Engineer: The target is Alphabaculovirus late expression factor 11, or possibly one domain of it: MWLFKYGSHNINVYYLNQYYFFKSDEIKLLGSKIKNLHKYRTMRTILNEHEHIDVDHVLVYLNCFTDTEDIQNFILTKVYDVILNKKTY

The starting antibody Fv is: VH: QVQLQESGAELMKPGASVKLSCKTSGYIFELYFMEWLKQRPGHGLEWVGEIFAVQDNIKYNEKFKGRATFTADTSSNMAYMQLSSLTTEDSAIYYCARRRFTPLKGGEYWGQGTSVTVSS VL: DIVMTQSPSSLSVSAGEKVTLSCKSSQSLYSSRYQRNLLAWYQQKPGQAPKLLIYGASYRYSGVPDRFTGSGSGTDFTLTISSVQAEDLAVYYCQNLVSYPFTFGAGTKLELK

Co-folded model of the target and the binder:
């Protein structure tokens, strides 16, 4: 597992069975300006029901906001850099 | 178990419109793209476009020149493609396919295909 | 639009032979956002929908036998089958996933002698 810092935010990443998971409580703290209310509500329900979500669903959630492009790019860059360079199964 | 079930074969006249359906199960419909693809004998596969329900995140291949229209109904887990102004060139098998939000993997799950025949 | 060119259009081989299928794109398929080439390979058997074989140019999809190997980068890609089996008779397609529209090659038909 890995801990990344984005500003004041902690972003823990876990790897299990070829999937990358994030802590829902940490992801819920990201983003502020909602652009897609319907998907935001759906994703909040999922984030409240599951302690962890995969990277694809993290990006779906962040895409519900207008102010998360930089965070999305950070997650993709750091997650794929670490994964590609350290886990070759 | 992800399943995509497409509607039955269609026999159409030139100039008509057809509406194809793709019923989904086993996943949360609005969290994935639904793609539509066309396959004519001898012409391989063409990407028609995709929809990311619910808010009109829709991308069309310009080759279909506004003749293709995608809609979705999240309450019934149904995706639809309407194709208007049919010609014999539209005779093909049409697939729905689900892809993840990120385009890394392409179409992971496919419907069985719907045959559309347009005869003059 | 990115044009995907596959060669050969068809080939006929004996079981157990190694085959190499070519896919060339008119533009680079490398994505800086995803730090990989966004190229997929599909297998389509007669009467069936396509099945995903390879994604990201070189990663086998779940359940794909290790005799299938994807390689290449930029504009030149290959699919290699190290020892062709009877069940590998199919048409193989490559697909651009780097930019819209997500175009396919025309396919390579693999037949056994």
């Amino acid at each position: 597992m890995w801990l990344f810092k984005y500003g004041s935010h902690n972003i823990n990443v876990y790897y299990l069975n070829q999937y990358y998971f994030f802590k829902s409580d940490e992801i819920k703290l990201l983003g502020s300006k909602i652009k897609n209310l319907h998907k935001y509500r759906t994703m909040r329900t999922i984030l409240n029901e599951h302690e962890h979500i995969d990277v694809d669903h993290v990006l779906v959630y962040l895409n519900c906001f207008t102010d998360t492009e930089d965070i999305q790019n950070f997650i993709l860059t750091k997650v794929y850099d670490v994964i590609l360079n350290k886990k070759t199964y | 178990q992800v399943q995509l079930q497409e509607s039955g074969a269609e026999l159409m006249k030139p100039g008509a419109s057809v509406k194809l359906s793709c019923k989904t199960s086993g996943y949360i419909f609005e969290l994935y793209f639904m793609e539509w693809l066309k396959q004519r004998p001898g012409h391989g596969l063409e990407w028609v476009g995709e929809i990311f329900a619910v808010q009109d995140n829709i991308k069309y291949n310009e080759k279909f020149k506004g003749r293709a229209t995608f809609t979705a109904d999240t309450s019934s887990n149904m995706a639809y493609m309407q194709l208007s102004s049919l010609t014999t060139e539209d005779s093909a098998i049409y697939y729905c396919a689900r892809r993840r939000f990120t385009p890394l993997k392409g179409g992971e799950y496919w419907g069985q295909g719907t045959s559309v025949t347009v005869s003059s | 639009d990115i044009v995907m060119t596959q060669s050969p259009s068809s080939l006929s081989v004996s079981a157990g032979e190694k085959v190499t299928l070519s896919c060339k794109s008119s533009q680079s398929l490398y994505s800086s956002r995803y730090q990989r080439n966004l190229l997929a390979w599909y297998q389509q058997k007669p009467g069936q929908a396509p099945k995903l074989l390879i994604y990201g140019a070189s990663y086998r999809y779940s359940g794909v036998p290790d005799r299938f190997t994807g390689s290449g980068s930029g504009t030149d890609f290959t699919l290699t089958i190290s020892s062709v089996q009877a069940e590998d008779l199919a048409v193989y397609y490559c697909q651009n996933l780097v930019s819209y529209p997500f175009t396919f090659g025309a396919g390579t038909k693999l037949e056994l002698k």

How does it sit?

Analyst: It lies across a mostly helical surface. Numbering is sequential along each chain, with H: for heavy, L: for light and no prefix for the target. H:Leu31 rests on Met43 and His57, CDR-H3 surrounds Asp56 and reaches Tyr80, and CDR-L1 runs from Glu69 to Leu84. The structures are modeled, so every binding effect is a prediction rather than a measurement.

Engineer: What does H:L31V/H:F101W/L:Y34G do?

Analyst: It is predicted to diminish binding sharply. The original residues contact Met43, Val60 and Leu76, respectively, among others. The mutant has no reliable placement, so I cannot single out a cause.

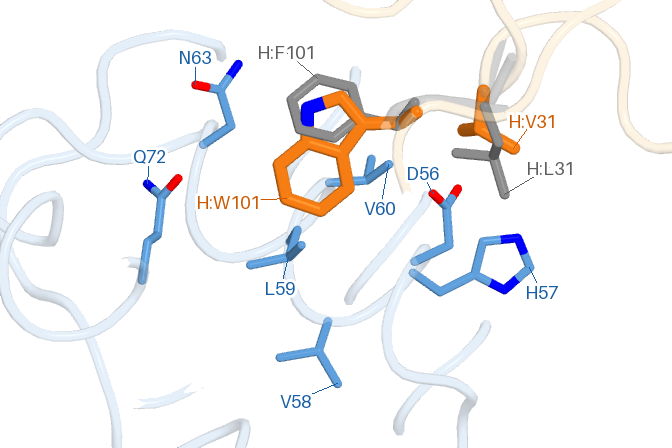
H:L31V and H:F101W overlaid on the earlier pose near His57, Leu59 and Val60, with old side chains gray, new ones orange and target residues blue. These views use one predicted model apiece and draw its polar contacts as dashes; the discussion ignores those that don't recur across predictions.

Engineer: And H:R100K?

Analyst: A predicted gain, making this the working design. Arginine forms salt bridges with Asp54 and Asp56; lysine keeps only the first, while still leaning on Asp56. Elsewhere, H:Thr102 gains a hydrogen bond to Tyr80 and H:Leu104 reaches Leu84, so the smaller side chain may let the loop settle better.

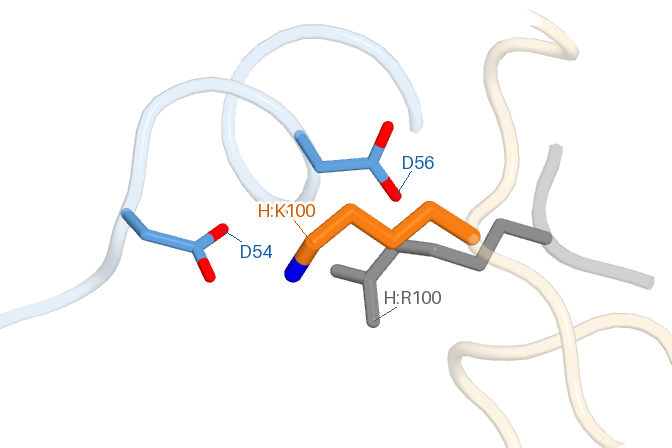
H:R100K beside Asp54 and Asp56.

Engineer: What about H:D56A/H:F101Y/L:R36F?

Analyst: The predicted loss is large, with no dependable pose. H:Asp56 only grazes Lys39, and H:Phe101 covers Leu59, Val60 and Asn63. Phenylalanine cannot reproduce L:Arg36's salt bridge to Asp81 or hydrogen bond to the Leu76 backbone, which may contribute.

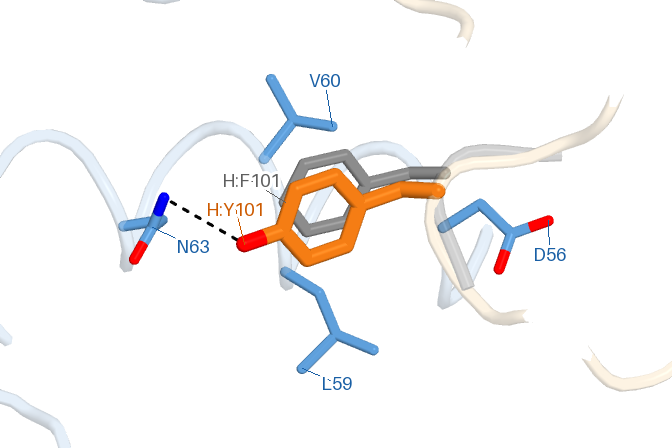
H:F101Y with Asp56, Leu59, Val60 and Asn63.

Engineer: How does H:K100Y/L:Q35R/L:R36K fare?

Analyst: It is predicted to diminish binding. H:Tyr100 gives up the Asp54 salt bridge, while L:Arg35 preserves contact with Thr77. L:Lys36 still pairs with Asp81 but loses Leu76 and Leu84. Either deficit could matter.

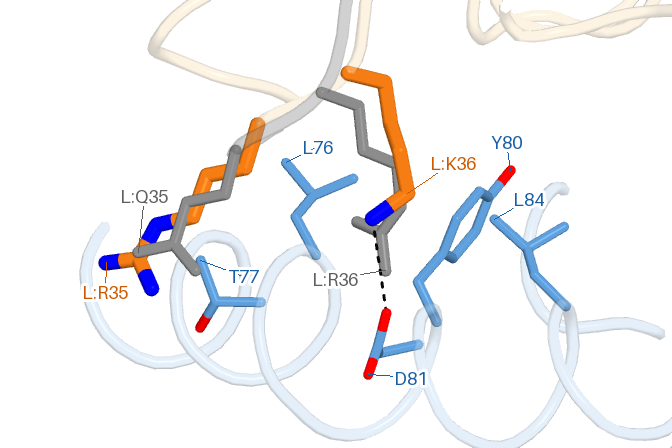
L:Q35R and L:R36K near Leu76, Thr77, Asp81 and Leu84.

Engineer: Take H:L31V alone.

Analyst: That brings a large predicted loss and no trustworthy pose. In the working design, H:Leu31 nestles among Met43, Ile46 and His57. Valine is also hydrophobic, but shorter and branched nearer the backbone, so it probably cannot fill that space.

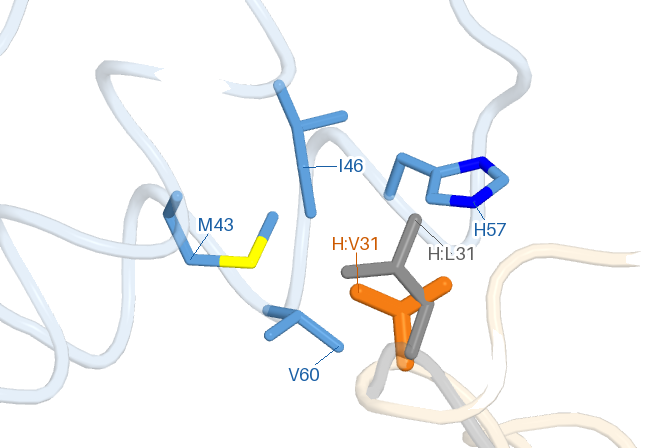
H:L31V among Met43, Ile46, His57 and Val60.

Engineer: What happens with H:V54F/H:F101Y/H:K105W?

Analyst: It is predicted to boost binding and becomes the working design. H:Val54 only skims the target, whereas phenylalanine lies against Lys39, Thr42, Met43, Val60 and Cys64. H:Trp105 covers Asp56 and Leu84 and hydrogen-bonds to Asp56, where lysine had no lasting contact. H:Tyr101 retains Leu59, Val60 and the backbone bond to Asp56. The added aromatic packing plausibly outweighs a lost L:Arg36 salt bridge, though no single change can claim the credit.

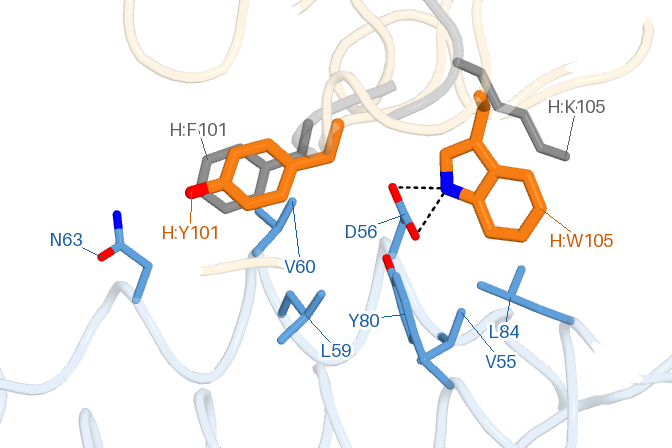
H:F101Y and H:K105W around Asp56, Leu59, Val60 and Leu84.

Engineer: And H:I28H/H:T102I/L:R36K?

Analyst: A predicted loss. H:His28 hydrogen-bonds to His50 but leaves Ile46. H:Ile102 trades threonine's side-chain bonds to Asp56 and Tyr80 for hydrophobic packing, and L:Lys36 drops the Leu76 backbone bond. The new contacts apparently fail to compensate.

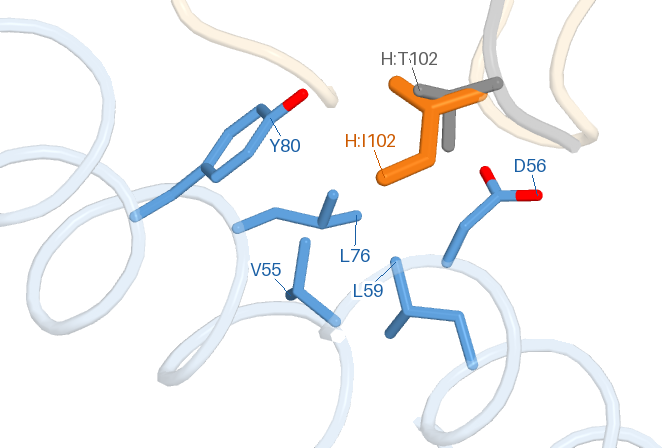
H:T102I near Asp56, Leu59, Leu76 and Tyr80.

Engineer: What does H:L104H do?

Analyst: It is predicted to diminish binding. Histidine touches Tyr80 and Leu84 just as leucine does, so the contacts leave this unexplained. A polar ring may suit that hydrophobic patch less well.

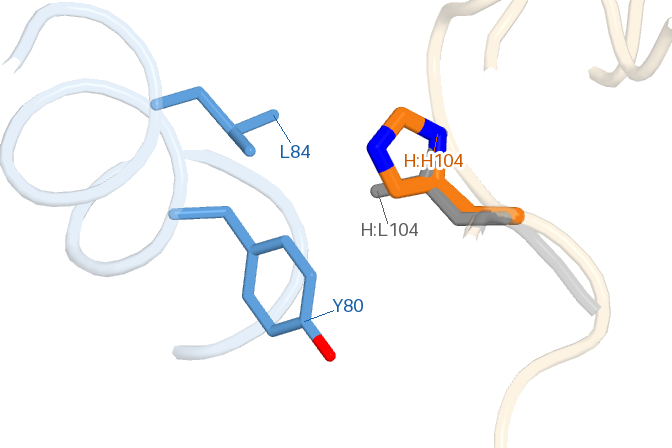
H:L104H beside Tyr80 and Leu84.

Engineer: How about H:I28V/H:L31V/H:Y101G/L:Y59N?

Analyst: Expect a large predicted loss. No convincing pose emerges. Every change shrinks a packing residue: H:Ile28 and H:Leu31 around Ile46, H:Tyr101 over Leu59 and Val60, and L:Tyr59 on Leu84. H:L31V is damaging by itself, so the others remain hard to judge.

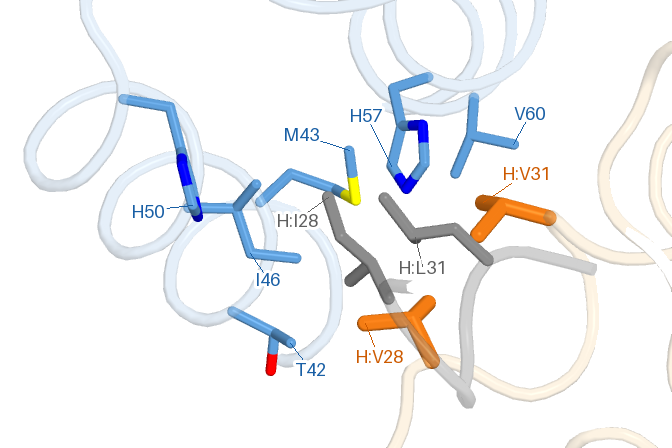
H:I28V and H:L31V near Met43, Ile46, His50 and His57.

Engineer: And H:F33V/H:Q55E/H:I58T/H:G107A?

Analyst: This mutant is predicted to boost binding and takes over as the working design. H:Gln55 simply rests on Lys39; H:Glu55 hydrogen-bonds to it through the backbone and also bonds to Asn63. H:Asp56 gains a salt bridge to Lys39, so acidity seems to suit this region. The other changed positions make no stable target contact before or after, but could influence loop shape.

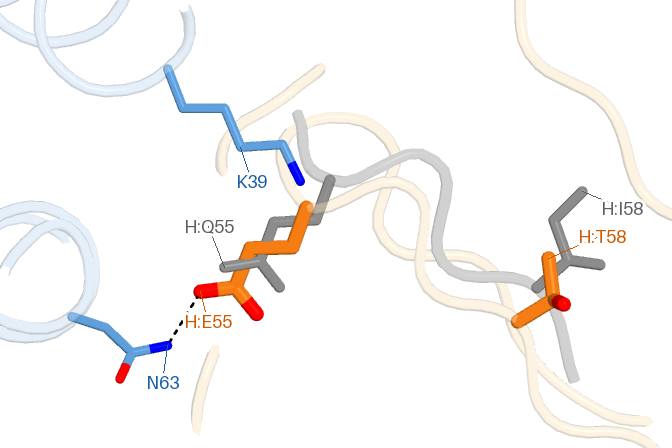
H:Q55E and H:I58T, with Lys39 and Asn63.

Engineer: What of H:F54W/H:Y101W/L:R60E?

Analyst: The prediction is a large loss. H:Trp54 adds a backbone bond to Lys39 but loses Cys64, and H:Trp101 lacks the hydrogen bond tyrosine now makes to Asn63. L:Glu60, like the arginine, only brushes Lys86. Neighboring contacts with Ile46, Asp54 and Val60 disappear, suggesting the bulkier rings disturb the fit.

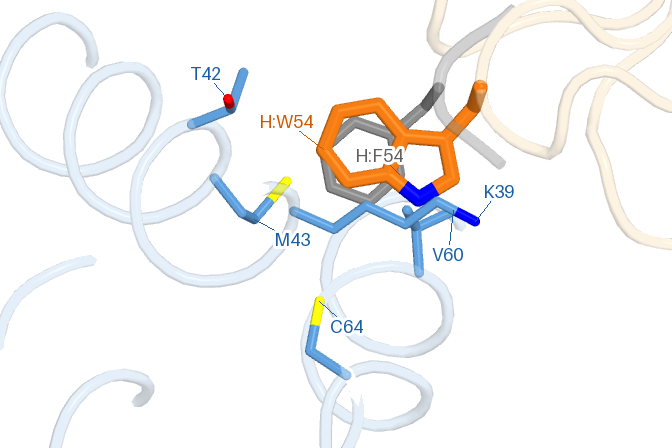
H:F54W with Lys39, Thr42, Met43, Val60 and Cys64.

Engineer: And H:F52W?

Analyst: It is predicted to diminish binding. Either ring touches Val60, but with tryptophan H:Glu30 leaves Ile46, and hydrogen bonds from H:Tyr32 to Asp54 and H:Glu55 to Asn63 vanish. The extra bulk may displace its neighbors, at a cost that new salt bridges to Lys39 and Asp54 do not cover.

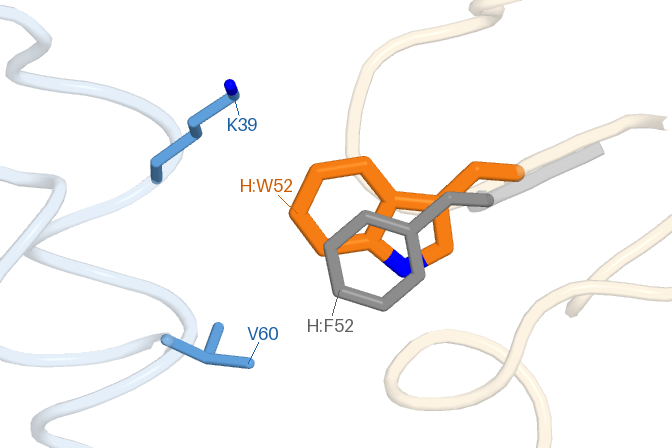
H:F52W near Lys39 and Val60.

Engineer: What does H:L104R give?

Analyst: A large predicted loss. Arginine abandons leucine's contacts with Tyr80 and Leu84, and CDR-H1 loses contacts too. Together with the histidine result, this suggests the position needs a nonpolar side chain.

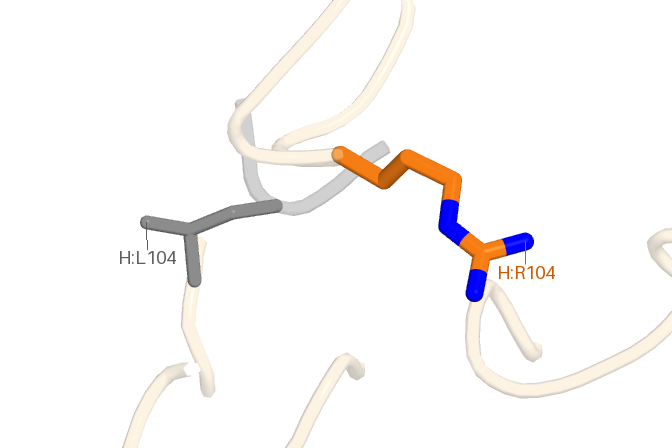
H:L104R with the earlier binder overlaid on the mutant's pose and no target residues drawn.

Engineer: How does H:T58V/H:Y101M/H:W105Q/L:Q35N fare?

Analyst: It is predicted to diminish binding greatly. H:Met101 keeps Leu59 and Val60 but loses the bonds to Asp56 and Asn63. H:Gln105 retains none of tryptophan's hold on Asp56, Tyr80 and Leu84. L:Asn35 loosens contact with Thr77, and H:Val58, like threonine, stays clear of the target. Removing both aromatics is the likeliest explanation.

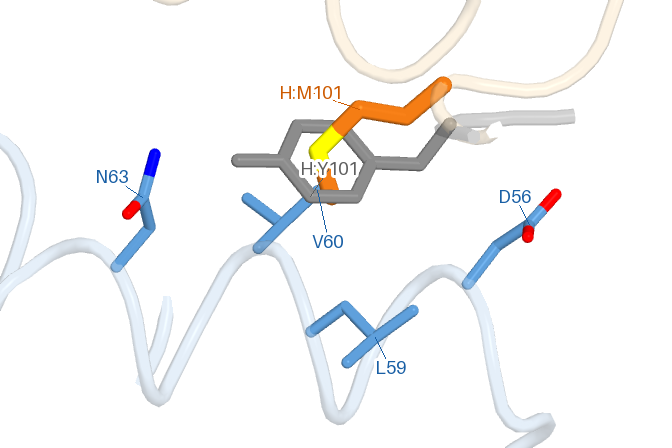
H:Y101M with Asp56, Leu59, Val60 and Asn63.

Engineer: And H:F52Q/H:W105F/L:R36K/L:Y59L?

Analyst: The predicted loss is substantial. H:Gln52 leaves Val60. H:Phe105 still covers Tyr80 and Leu84 but lacks tryptophan's ring NH, and the hydrogen bonds to Asp56 and Tyr80 go. L:Lys36 loses the bonds to the Leu76 and Thr77 backbones, while L:Leu59 keeps Leu84. These deficits may add up.

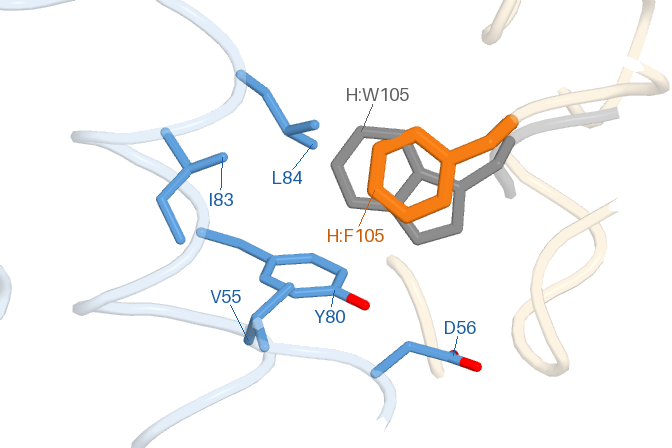
H:W105F near Asp56, Tyr80 and Leu84.

Engineer: Which design is best overall?

Analyst: The one carrying H:F33V/H:V54F/H:Q55E/H:I58T/H:R100K/H:F101Y/H:K105W/H:G107A, with a confidently modeled interface and a large predicted gain over the start: VH: QVQLQESGAELMKPGASVKLSCKTSGYIFELYVMEWLKQRPGHGLEWVGEIFAFEDNTKYNEKFKGRATFTADTSSNMAYMQLSSLTTEDSAIYYCARRKYTPLWGAEYWGQGTSVTVSS VL: DIVMTQSPSSLSVSAGEKVTLSCKSSQSLYSSRYQRNLLAWYQQKPGQAPKLLIYGASYRYSGVPDRFTGSGSGTDFTLTISSVQAEDLAVYYCQNLVSYPFTFGAGTKLELK

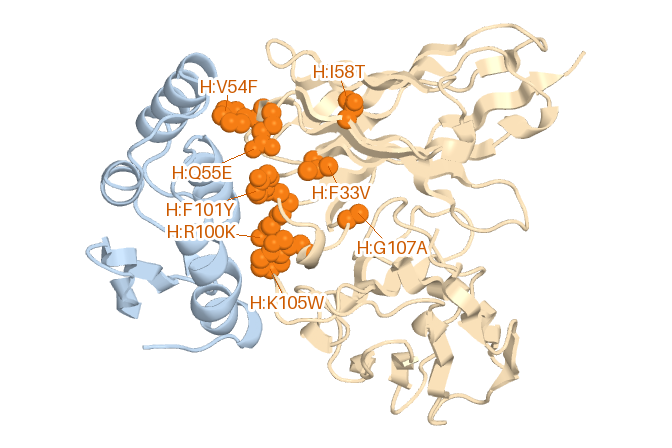
The final complex, with the target pale blue, the binder pale orange and changed side chains as orange spheres.

Engineer: What does this target want from a binder?

Analyst: The predictions favor well-fitted hydrophobic side chains: H:Leu31 against Met43 and Ile46, H:Phe52 on Val60, and H:Leu104 on Tyr80 and Leu84. They prefer lysine to arginine at H:100. Evidence from combined changes also supports H:Phe54 between Met43 and Cys64, hydrogen bonding around Asp56 from H:Tyr101, H:Thr102 and H:Trp105, acidic residues near Lys39, and L:Arg36 reaching the target's backbone. They argue against shortening H:Leu31, enlarging H:Phe52, or putting polar or charged side chains at H:104.